Mutations in a minibinder designed against a PqqD family protein

The target is a PqqD family protein from Megasphaera massiliensis.

Target sequence: MEYKVVYDWIKDKKPLNKALKSKDNQDLLIVCSSSLDIYYFNTTAALILKAANGKNTVDEIKKMFLMRFEVDESQLETDLVDTIRDLQWKNLIVLEA

Starting binder sequence: MSSEIKLAERVFRRIIYARRELGGEEEAKALKRESKVFYHSGNRQLYAIFMWVIEPLEDPDEDDEDYELDKEILRRAFRKYLRRKRREEQ

The predicted pose of the binder on its target:
């Protein structure tokens, strides 16, 4: 219930990547925040950050994942909420209208 | 543990003081080779952050301001690595 409510609230928001700089290295995305904190992300968070151009809604990003991966939609929504919360906490994305 | 940290510090210093001018490609190749020790030992994060500066050494067209920022990012990431390693030794 909690995750479904949060997802419904954010699904039409458009994530915008606020990272100062990012680089791919092998299977890791290295990201530097505006406060010069360094984070390392694997596939899921990296794909969200790469899609976070201010033009894709969270729901559109979900559909991109569903086209690429065999994953349960409800579980993906939960994972998106968790990942977006983490990226917001790290000042790596903002959610725009 | 202690020997890995000493090696990491030595490689870090070589990367920070590397010159992009003549010979940057050969220096980058040598630094990349030395840094792969960390990748093969399972320290992929350290390898990845070292490559953050090593890759620009191969690109003579990279802006000097961007290169200095890359070095500052490496310094901060390496300081964080050292702090983590000190905690693990407690």
């Amino acid at each position: 219930m909690e995750y479904k409510v949060v997802y419904d609230w954010i699904k039409d928001k458009k994530p915008l990547n606020k990272a100062l700089k990012s680089k791919d290295n092998q299977d890791l995305l290295i990201v530097c925040s505006s406060s010069l904190d360094i984070y390392y992300f694997n596939t899921t968070a990296a794909l969200i950050l790469k899609a976070a151009n201010g033009k894709n809604t969270v729901d559109e990003i979900k559909k991109m994942f569903l086209m690429r991966f065999e994953v349960d939609e409800s579980q993906l929504e939960t994972d998106l909420v968790d990942t977006i919360r983490d990226l917001q906490w790290k000042n790596l994305i903002v959610l725009e209208a | 543990m202690s020997s890995e940290i000493k090696l990491a510090e030595r490689v870090f210093r070589r990367i920070i003081y590397a010159r992009r001018e003549l010979g940057g490609e050969e220096e980058a190749k040598a630094l990349k080779r030395e840094s792969k020790v960390f990748y093969h030992s399972g320290n992929r994060q350290l390898y990845a952050i070292f490559m953050w500066v090593i890759e620009p050494l191969e690109d003579p067209d990279e802006d000097d301001e961007d290169y200095e920022l890359d070095k500052e990012i490496l310094r901060r990431a390496f300081r964080k690595y050292l702090r983590r390693k000190r905690r693990e030794e407690q």

All structures and binding effects described here are computed predictions rather than measurements.

Trial 1. The starting binder, the first reference, receives the mutations alanine 48 to leucine, methionine 51 to phenylalanine, proline 56 to methionine and arginine 76 to glutamine. In helix 3, Ala48 touches target Asn25 and Ile30, while Met51 and Pro56 graze target Asn25 and Lys23, respectively. Arg76, in helix 4, meets target Leu36. The variant is a poorer predicted binder. It cannot be placed reliably, perhaps because bulkier side chains crowd helix 3 against the target.

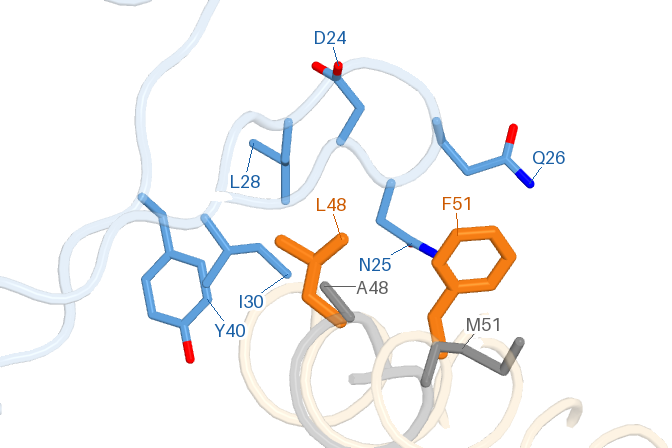
Alanine 48 to leucine and methionine 51 to phenylalanine on the reference pose, with old side chains gray, new ones orange and target residues, including Asn25 and Ile30, blue. Only one of the repeated predictions is pictured each time, with dashes for its possible hydrogen bonds; the text goes by what most predictions agree on, which may be fewer bonds.

Trial 2. Helix 3 takes arginine 44 to tyrosine and tyrosine 47 to lysine. In the reference, Arg44 forms a salt bridge with target Asp27, and Tyr47 lies against target Asn25. Predicted affinity is much lower. No dependable binding mode emerges, and the lost charge pair or the lost ring at 47 could be responsible.

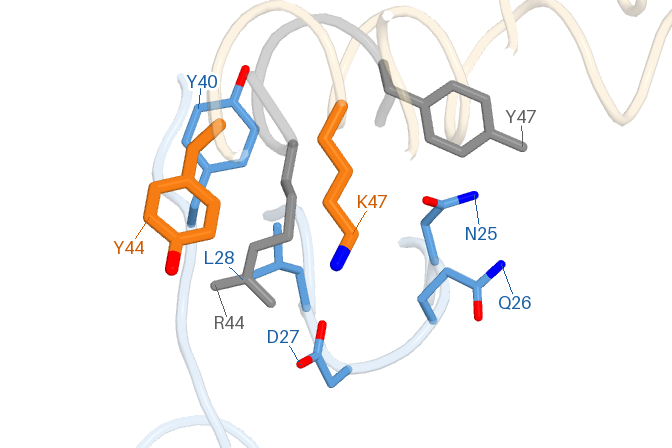
Arginine 44 to tyrosine and tyrosine 47 to lysine on the reference pose, near target Asn25 and Asp27.

Trial 3. Helix 4 takes aspartate 70 to glutamate and alanine 77 to aspartate. Asp70 pairs with target Lys21 and Lys23, and Ala77 touches target Ile38. The combination is predicted to be strongly damaging. The new contacts are uncertain, but burying a carboxylate against isoleucine is probably costly, and the longer acid at 70 may fit less well.

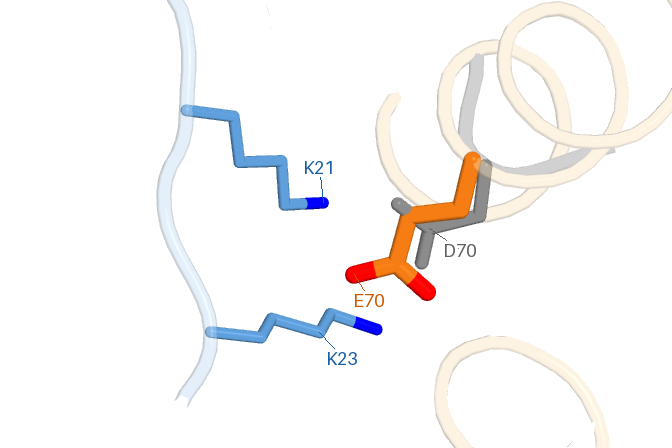
Aspartate 70 to glutamate on the reference pose, near target Lys21 and Lys23.

Trial 4. The mutations are alanine 48 to asparagine, leucine 69 to proline, arginine 76 to threonine and lysine 80 to glutamate. Ala48 touches target Asn25 and Ile30, Leu69 target Leu20, and Arg76 target Leu36; Lys80 hydrogen-bonds to the target backbone at Ile38. The set is expected to hurt greatly. The complex is poorly defined, and one plausible cause is proline disrupting helix 4.

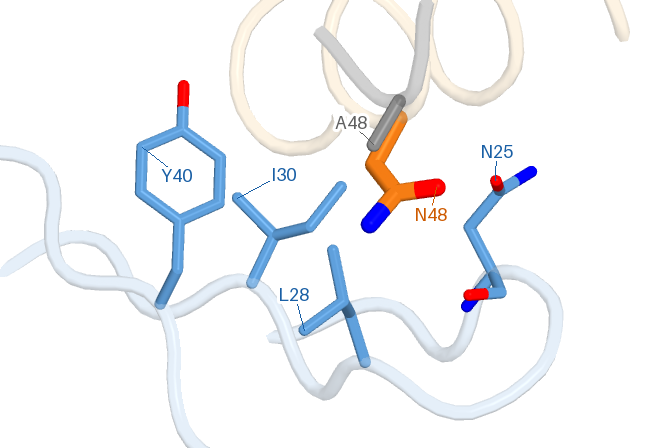
Alanine 48 to asparagine on the reference pose, near target Asn25 and Ile30.

Trial 5. This trial combines arginine 44 to glutamate, glutamate 55 to tyrosine, aspartate 70 to arginine and glutamate 72 to alanine. Arg44 pairs with target Asp27, and Asp70 with target Lys21 and Lys23; Glu55 brushes target Asn25, and Glu72 has no stable partner. Predicted affinity falls sharply. No reliable arrangement is found, possibly because both charge reversals turn attraction into repulsion.

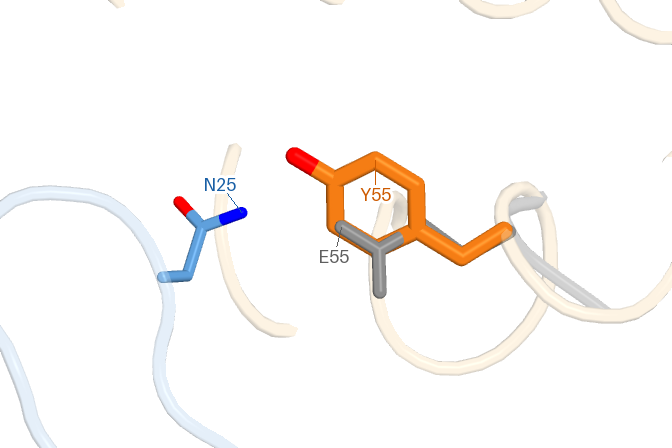
Glutamate 55 to tyrosine on the reference pose, near target Asn25.

Trial 6. The binder receives glutamine 45 to alanine, alanine 48 to valine, tryptophan 52 to tyrosine and arginine 76 to tyrosine. Trp52 covers target Lys21, Ser22, Lys23 and Ile30. Gln45 touches target Tyr40, Ala48 target Asn25 and Ile30, and Arg76 target Leu36. The predicted effect is strongly negative. The binder's position is uncertain, though tyrosine may be too small to replace the broad indole ring.

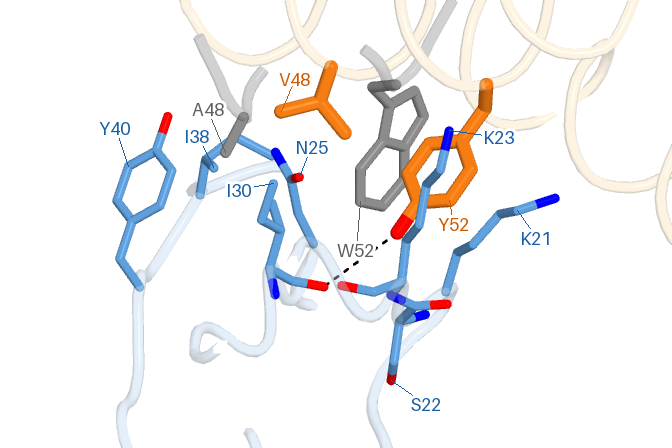
Tryptophan 52 to tyrosine and alanine 48 to valine, near target Lys21, Lys23 and Ile30.

Trial 7. The mutations are lysine 32 to arginine, arginine 44 to lysine, tyrosine 47 to phenylalanine and glutamate 72 to tyrosine. Arg44 pairs with target Asp27 and Tyr47 touches target Asn25, while Lys32 (helix 2) and Glu72 (helix 4) lack lasting contacts. The variant is a better predicted binder and becomes the reference. The binder shifts: Lys44 lies along target Leu28 and Tyr40, Phe47 meets target Asn25, Gln26 and Leu28, and Tyr72 reaches target Leu36, while Arg32 stays unengaged. Binder Tyr39 gains target Asp27 and Leu28, and Gln45 bonds to the target backbone, although Ala48 leaves target Asn25 and Trp52 leaves target Ser22. Covering the target's leucines may explain the gain, but no single mutation can be credited.

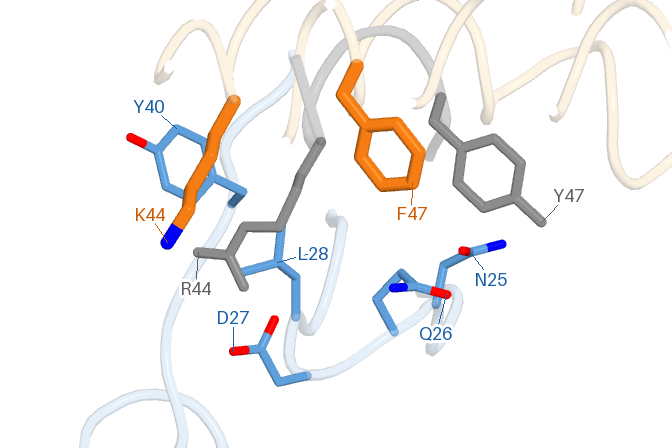
Tyrosine 47 to phenylalanine and arginine 44 to lysine, near target Asn25, Asp27, Leu28 and Tyr40.

Trial 8. Glutamate 55 to aspartate accompanies lysine 80 to alanine. In the new reference, Glu55 rests against target Lys23 and Lys80 pairs with target Asp37. The mutations are predicted to be tolerated, with essentially no change, and are not kept. Asp55 hydrogen-bonds to target Asn25, while Ala80 loses contact. Either the salt bridge contributes little or the new bond offsets its loss.

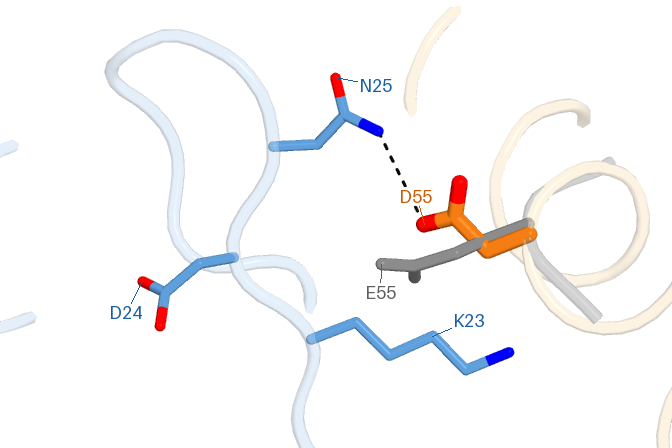
Glutamate 55 to aspartate, near target Lys23 and Asn25.

Trial 9. Proline 56 to serine accompanies aspartate 59 to glutamate. Pro56, late in helix 3, only grazes target Lys23, and loop residue Asp59 has no regular target partner. Predicted affinity is higher, and both mutations carry forward. Ser56 hydrogen-bonds to target Lys23, while Glu59 remains free. The new bond and a more regular helix are plausible reasons, although serine is not tested alone.

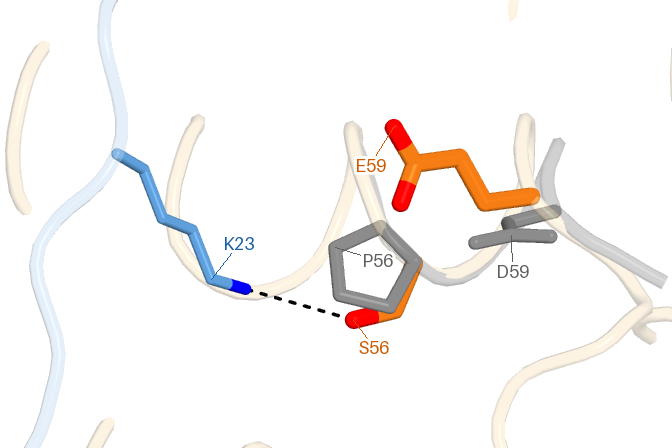
Proline 56 to serine and aspartate 59 to glutamate, with target Lys23.

Trial 10. The binder takes tyrosine 39 to tryptophan, methionine 51 to proline, arginine 76 to alanine and lysine 80 to alanine. Tyr39, in helix 2, hydrogen-bonds to target Asp27 and touches target Leu28; Met51 meets target Asn25. Arg76 engages target Ser35, Leu36 and Asp37, sharing the last with Lys80. The set is predicted to be very damaging. No trustworthy complex results, conceivably because proline distorts the middle of helix 3.

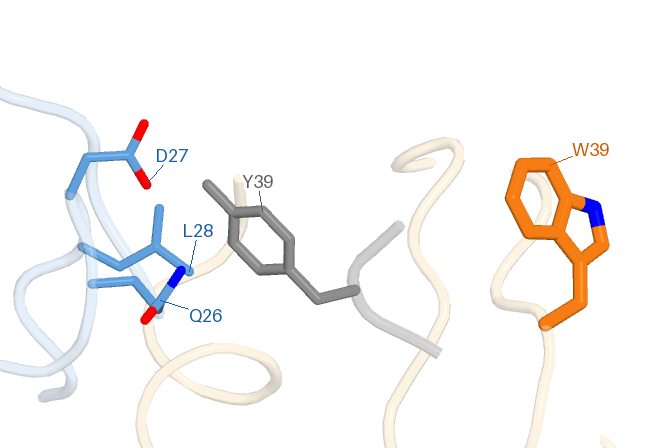
Tyrosine 39 to tryptophan on the reference pose, near target Asp27 and Leu28.

Trial 11. The mutations are arginine 32 to leucine, tyrosine 39 to isoleucine, phenylalanine 47 to threonine and methionine 51 to asparagine. The original residues together cover target Asn25 through Leu28, with Arg32 contributing only marginally. This is a far poorer predicted binder. Its placement is unresolved, but small polar residues at 47 and 51 probably offer too little nonpolar surface.

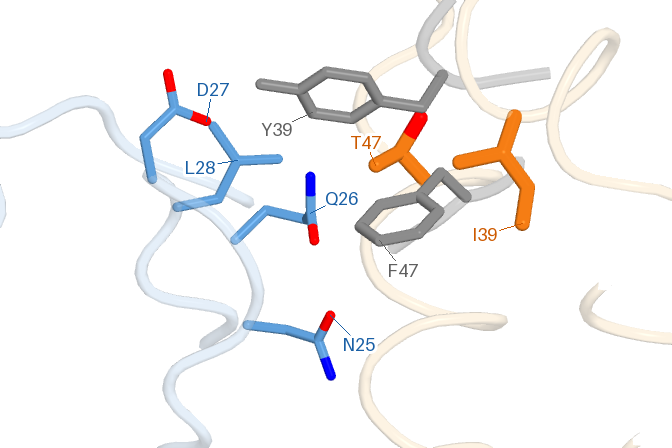
Phenylalanine 47 to threonine and tyrosine 39 to isoleucine on the reference pose, near target Asn25 through Leu28.

Trial 12. This trial combines tyrosine 39 to leucine, glutamine 45 to phenylalanine, methionine 51 to asparagine and lysine 80 to arginine. Binder Tyr39 contacts target Asp27 and Leu28, Gln45 target Tyr40 and the Ile38 backbone, Met51 target Asn25, and Lys80 target Asp37. Predicted affinity is much lower. The new contacts cannot be assigned. Asn51 recurs from the previous trial, which casts suspicion on it without isolating it.

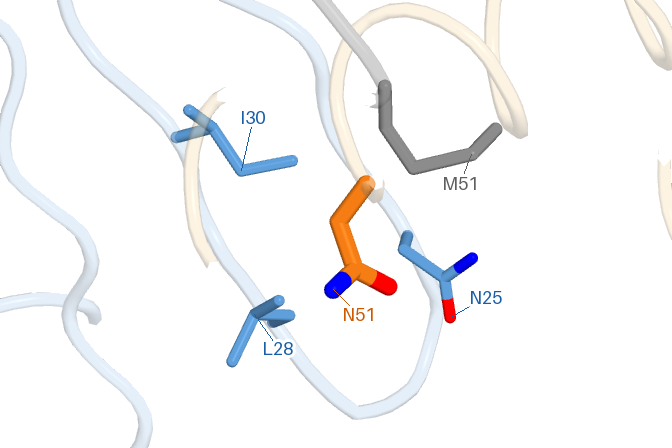
Methionine 51 to asparagine, near target Asn25, Leu28 and Ile30.

Trial 13. The binder receives alanine 48 to arginine, methionine 51 to glutamine, arginine 76 to asparagine and lysine 80 to threonine. Ala48 sits against target Ile30 and Tyr40, Met51 touches target Asn25, and Arg76 and Lys80 together hold target Ser35 through Asp37. The set is expected to hurt severely. The binding mode is unclear; arginine may not fit the nonpolar space that alanine occupies.

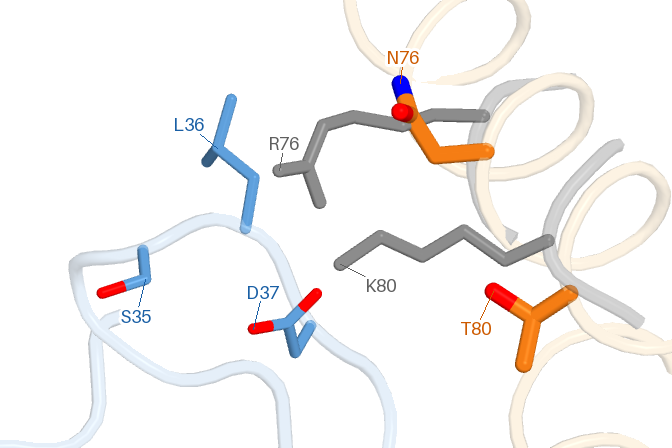
Arginine 76 to asparagine and lysine 80 to threonine on the reference pose, near target Ser35, Leu36 and Asp37.

Trial 14. The mutations are phenylalanine 12 to leucine, tyrosine 39 to leucine, glutamate 55 to serine and arginine 76 to valine. Phe12, in helix 1, lies outside the interface. Binder Tyr39 contacts target Asp27 and Leu28, Glu55 target Lys23 and Asn25, and Arg76 target Ser35 through Asp37. The set is predicted to be advantageous and enters the reference. Ser55 keeps both contacts, Val76 retains only nonpolar contact with target Leu36, Leu39 skims target Tyr40, and Leu12 stays apart. Phe47 gains target Tyr40 and Ala48 gains target Ile38 and Tyr39, while Lys44 loses target Leu28 and Gln45 loses target Ile38 and Tyr40. Smaller side chains may let helix 3 settle better, outweighing the lost polar bonds.

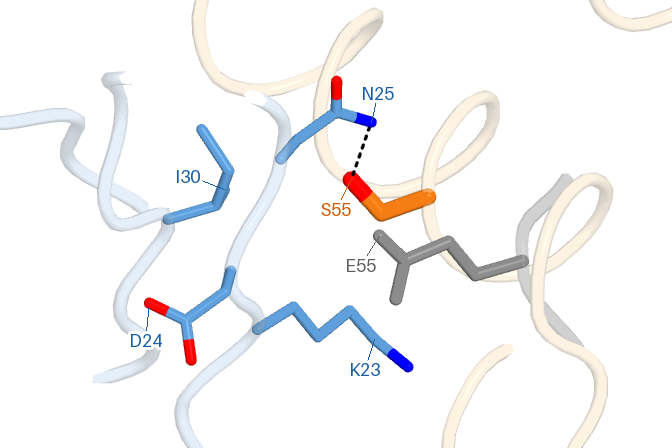
Glutamate 55 to serine, near target Lys23 and Asn25.

Trial 15. The binder takes isoleucine 5 to valine and glutamate 9 to phenylalanine in helix 1, leucine 22 to aspartate in a loop, and valine 53 to methionine in helix 3. None of the original residues consistently touches the target. The predicted effect is negative. The replacements make no stable contact either, so the interface does not explain the result.

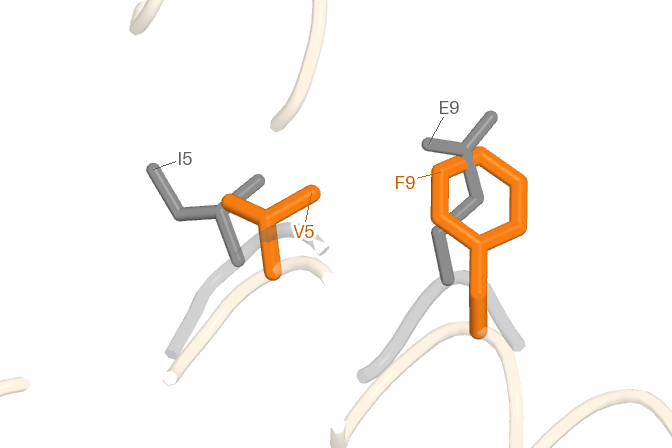
Isoleucine 5 to valine and glutamate 9 to phenylalanine, with no target residue near enough to show.

Trial 16. Helix 4 receives aspartate 66 to glutamate, aspartate 70 to methionine, valine 76 to phenylalanine and lysine 80 to arginine. Asp66 brushes target Lys21, Asp70 bridges target Lys21 and Lys23, Val76 touches target Leu36, and Lys80 bonds to target Asp37 and the Ser35 backbone. Predicted affinity drops steeply. The complex is not reliably modelled, and losing the charge at 70 is a likely contributor.

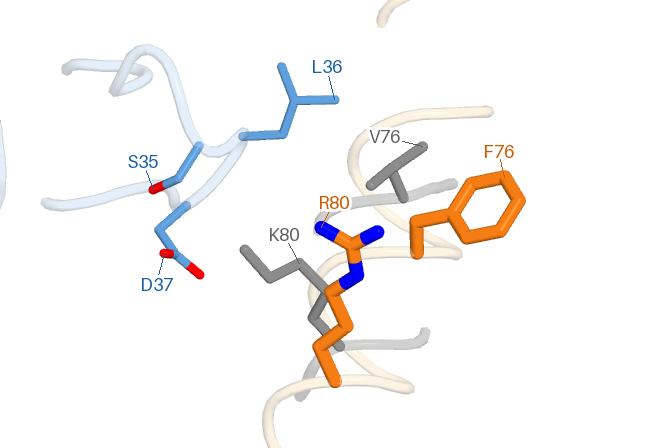
Lysine 80 to arginine and valine 76 to phenylalanine on the reference pose, near target Ser35, Leu36 and Asp37.

Trial 17. The mutations are leucine 39 to tyrosine, lysine 44 to methionine, aspartate 61 to leucine and aspartate 70 to glutamate. Leu39 skims target Tyr40 and Lys44 rests on it. Loop residue Asp61 pairs with target Lys21, and Asp70 with target Lys21 and Lys23. The variant is a much poorer predicted binder. Tyr39, Met44 and Glu70 preserve their predecessors' contacts and Ala48 gains target Tyr40, but Leu61 scarcely reaches target Lys21. The lost loop salt bridge is the most visible candidate cause.

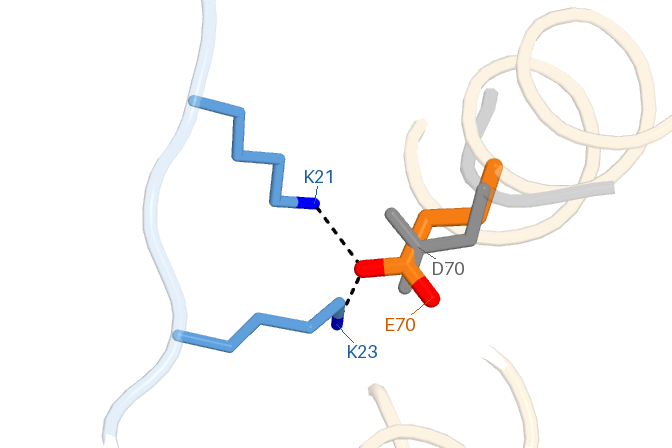
Aspartate 70 to glutamate, near target Lys21 and Lys23.

Trial 18. This trial combines lysine 44 to arginine, phenylalanine 47 to alanine, isoleucine 73 to valine and lysine 80 to phenylalanine. Lys44 touches target Tyr40, Phe47 target Leu28 and Tyr40, Ile73 target Cys32 and Ile38, and Lys80 target Ser35 and Asp37. The predicted effect is heavily negative. No convincing placement emerges; trimming positions 47 and 73 may leave hydrophobic patches poorly covered.

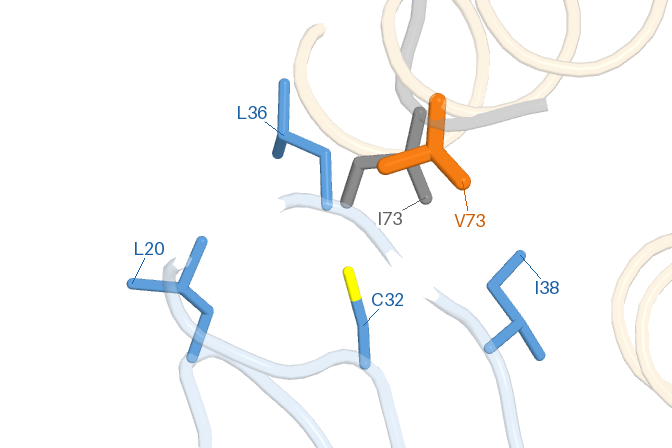
Isoleucine 73 to valine, near target Cys32 and Ile38.

Trial 19. The binder takes arginine 32 to alanine, aspartate 61 to serine, aspartate 70 to glutamate and lysine 80 to arginine. Arg32 hydrogen-bonds to target Asn25, Asp61 pairs with target Lys21, Asp70 with target Lys21 and Lys23, and Lys80 engages target Ser35 and Asp37. The set is predicted to be highly damaging. Ala32 and Ser61 disengage and Glu70 only grazes target Lys23, while Arg80 keeps the existing bonds. Binder Asp66 picks up target Lys21, apparently too little to replace the lost salt bridges.

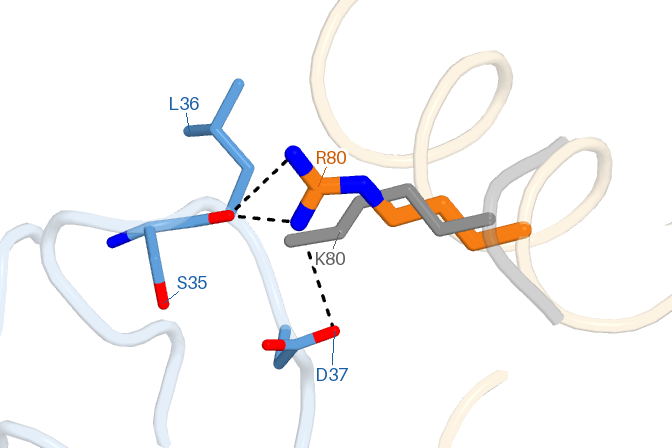
Lysine 80 to arginine, near target Ser35, Leu36 and Asp37.

The best design is the variant from trial 14, which accumulates the mutations of trials 7, 9 and 14. It is a far better predicted binder than the starting design, and its interface is modelled with confidence.

Final binder sequence: MSSEIKLAERVLRRIIYARRELGGEEEAKALRRESKVFLHSGNKQLFAIFMWVISSLEEPDEDDEDYELDKYILRVAFRKYLRRKRREEQ

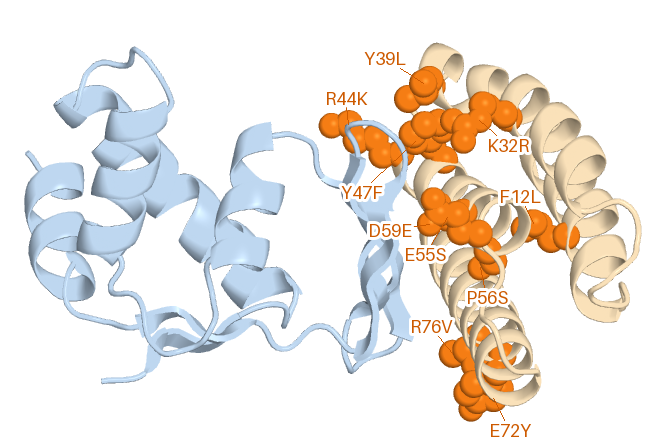
The final complex, with the target pale blue, the binder pale orange and side chains that differ from the start as orange spheres.

The predictions favor a binder that lays a nonpolar face of helices 3 and 4 across the target's strands. Binder Trp52 supplies a broad ring spanning target Lys21, Lys23, Ile30, Cys32 and Ile38. Phe47 covers target Leu28 and, with Lys44, target Tyr40, while Met51 lies over target Asn25 and Ile30. Aliphatic Ile73 and Val76 cover target Cys32, Leu36 and Ile38, and small alanines at 48 and 77 fit against target Ile38.

Around this core, the predictions favor aspartates at binder positions 61 and 70 for the target's Lys21 and Lys23 patch, and serines at 55 and 56 for hydrogen bonds to target Asn25 and Lys23, respectively. Binder Arg32 and Glu58 also bond to target Asn25. Lys80 complements target Asp37, although its removal is tolerated in one combination.

Because mutations always come in groups, the changes to avoid are inferences: prolines within the interface helices, bulk at 48, charge at 77, smaller residues at 47, 51, 52 or 73, and replacement of the aspartates at 61 and 70, even by glutamate at 70.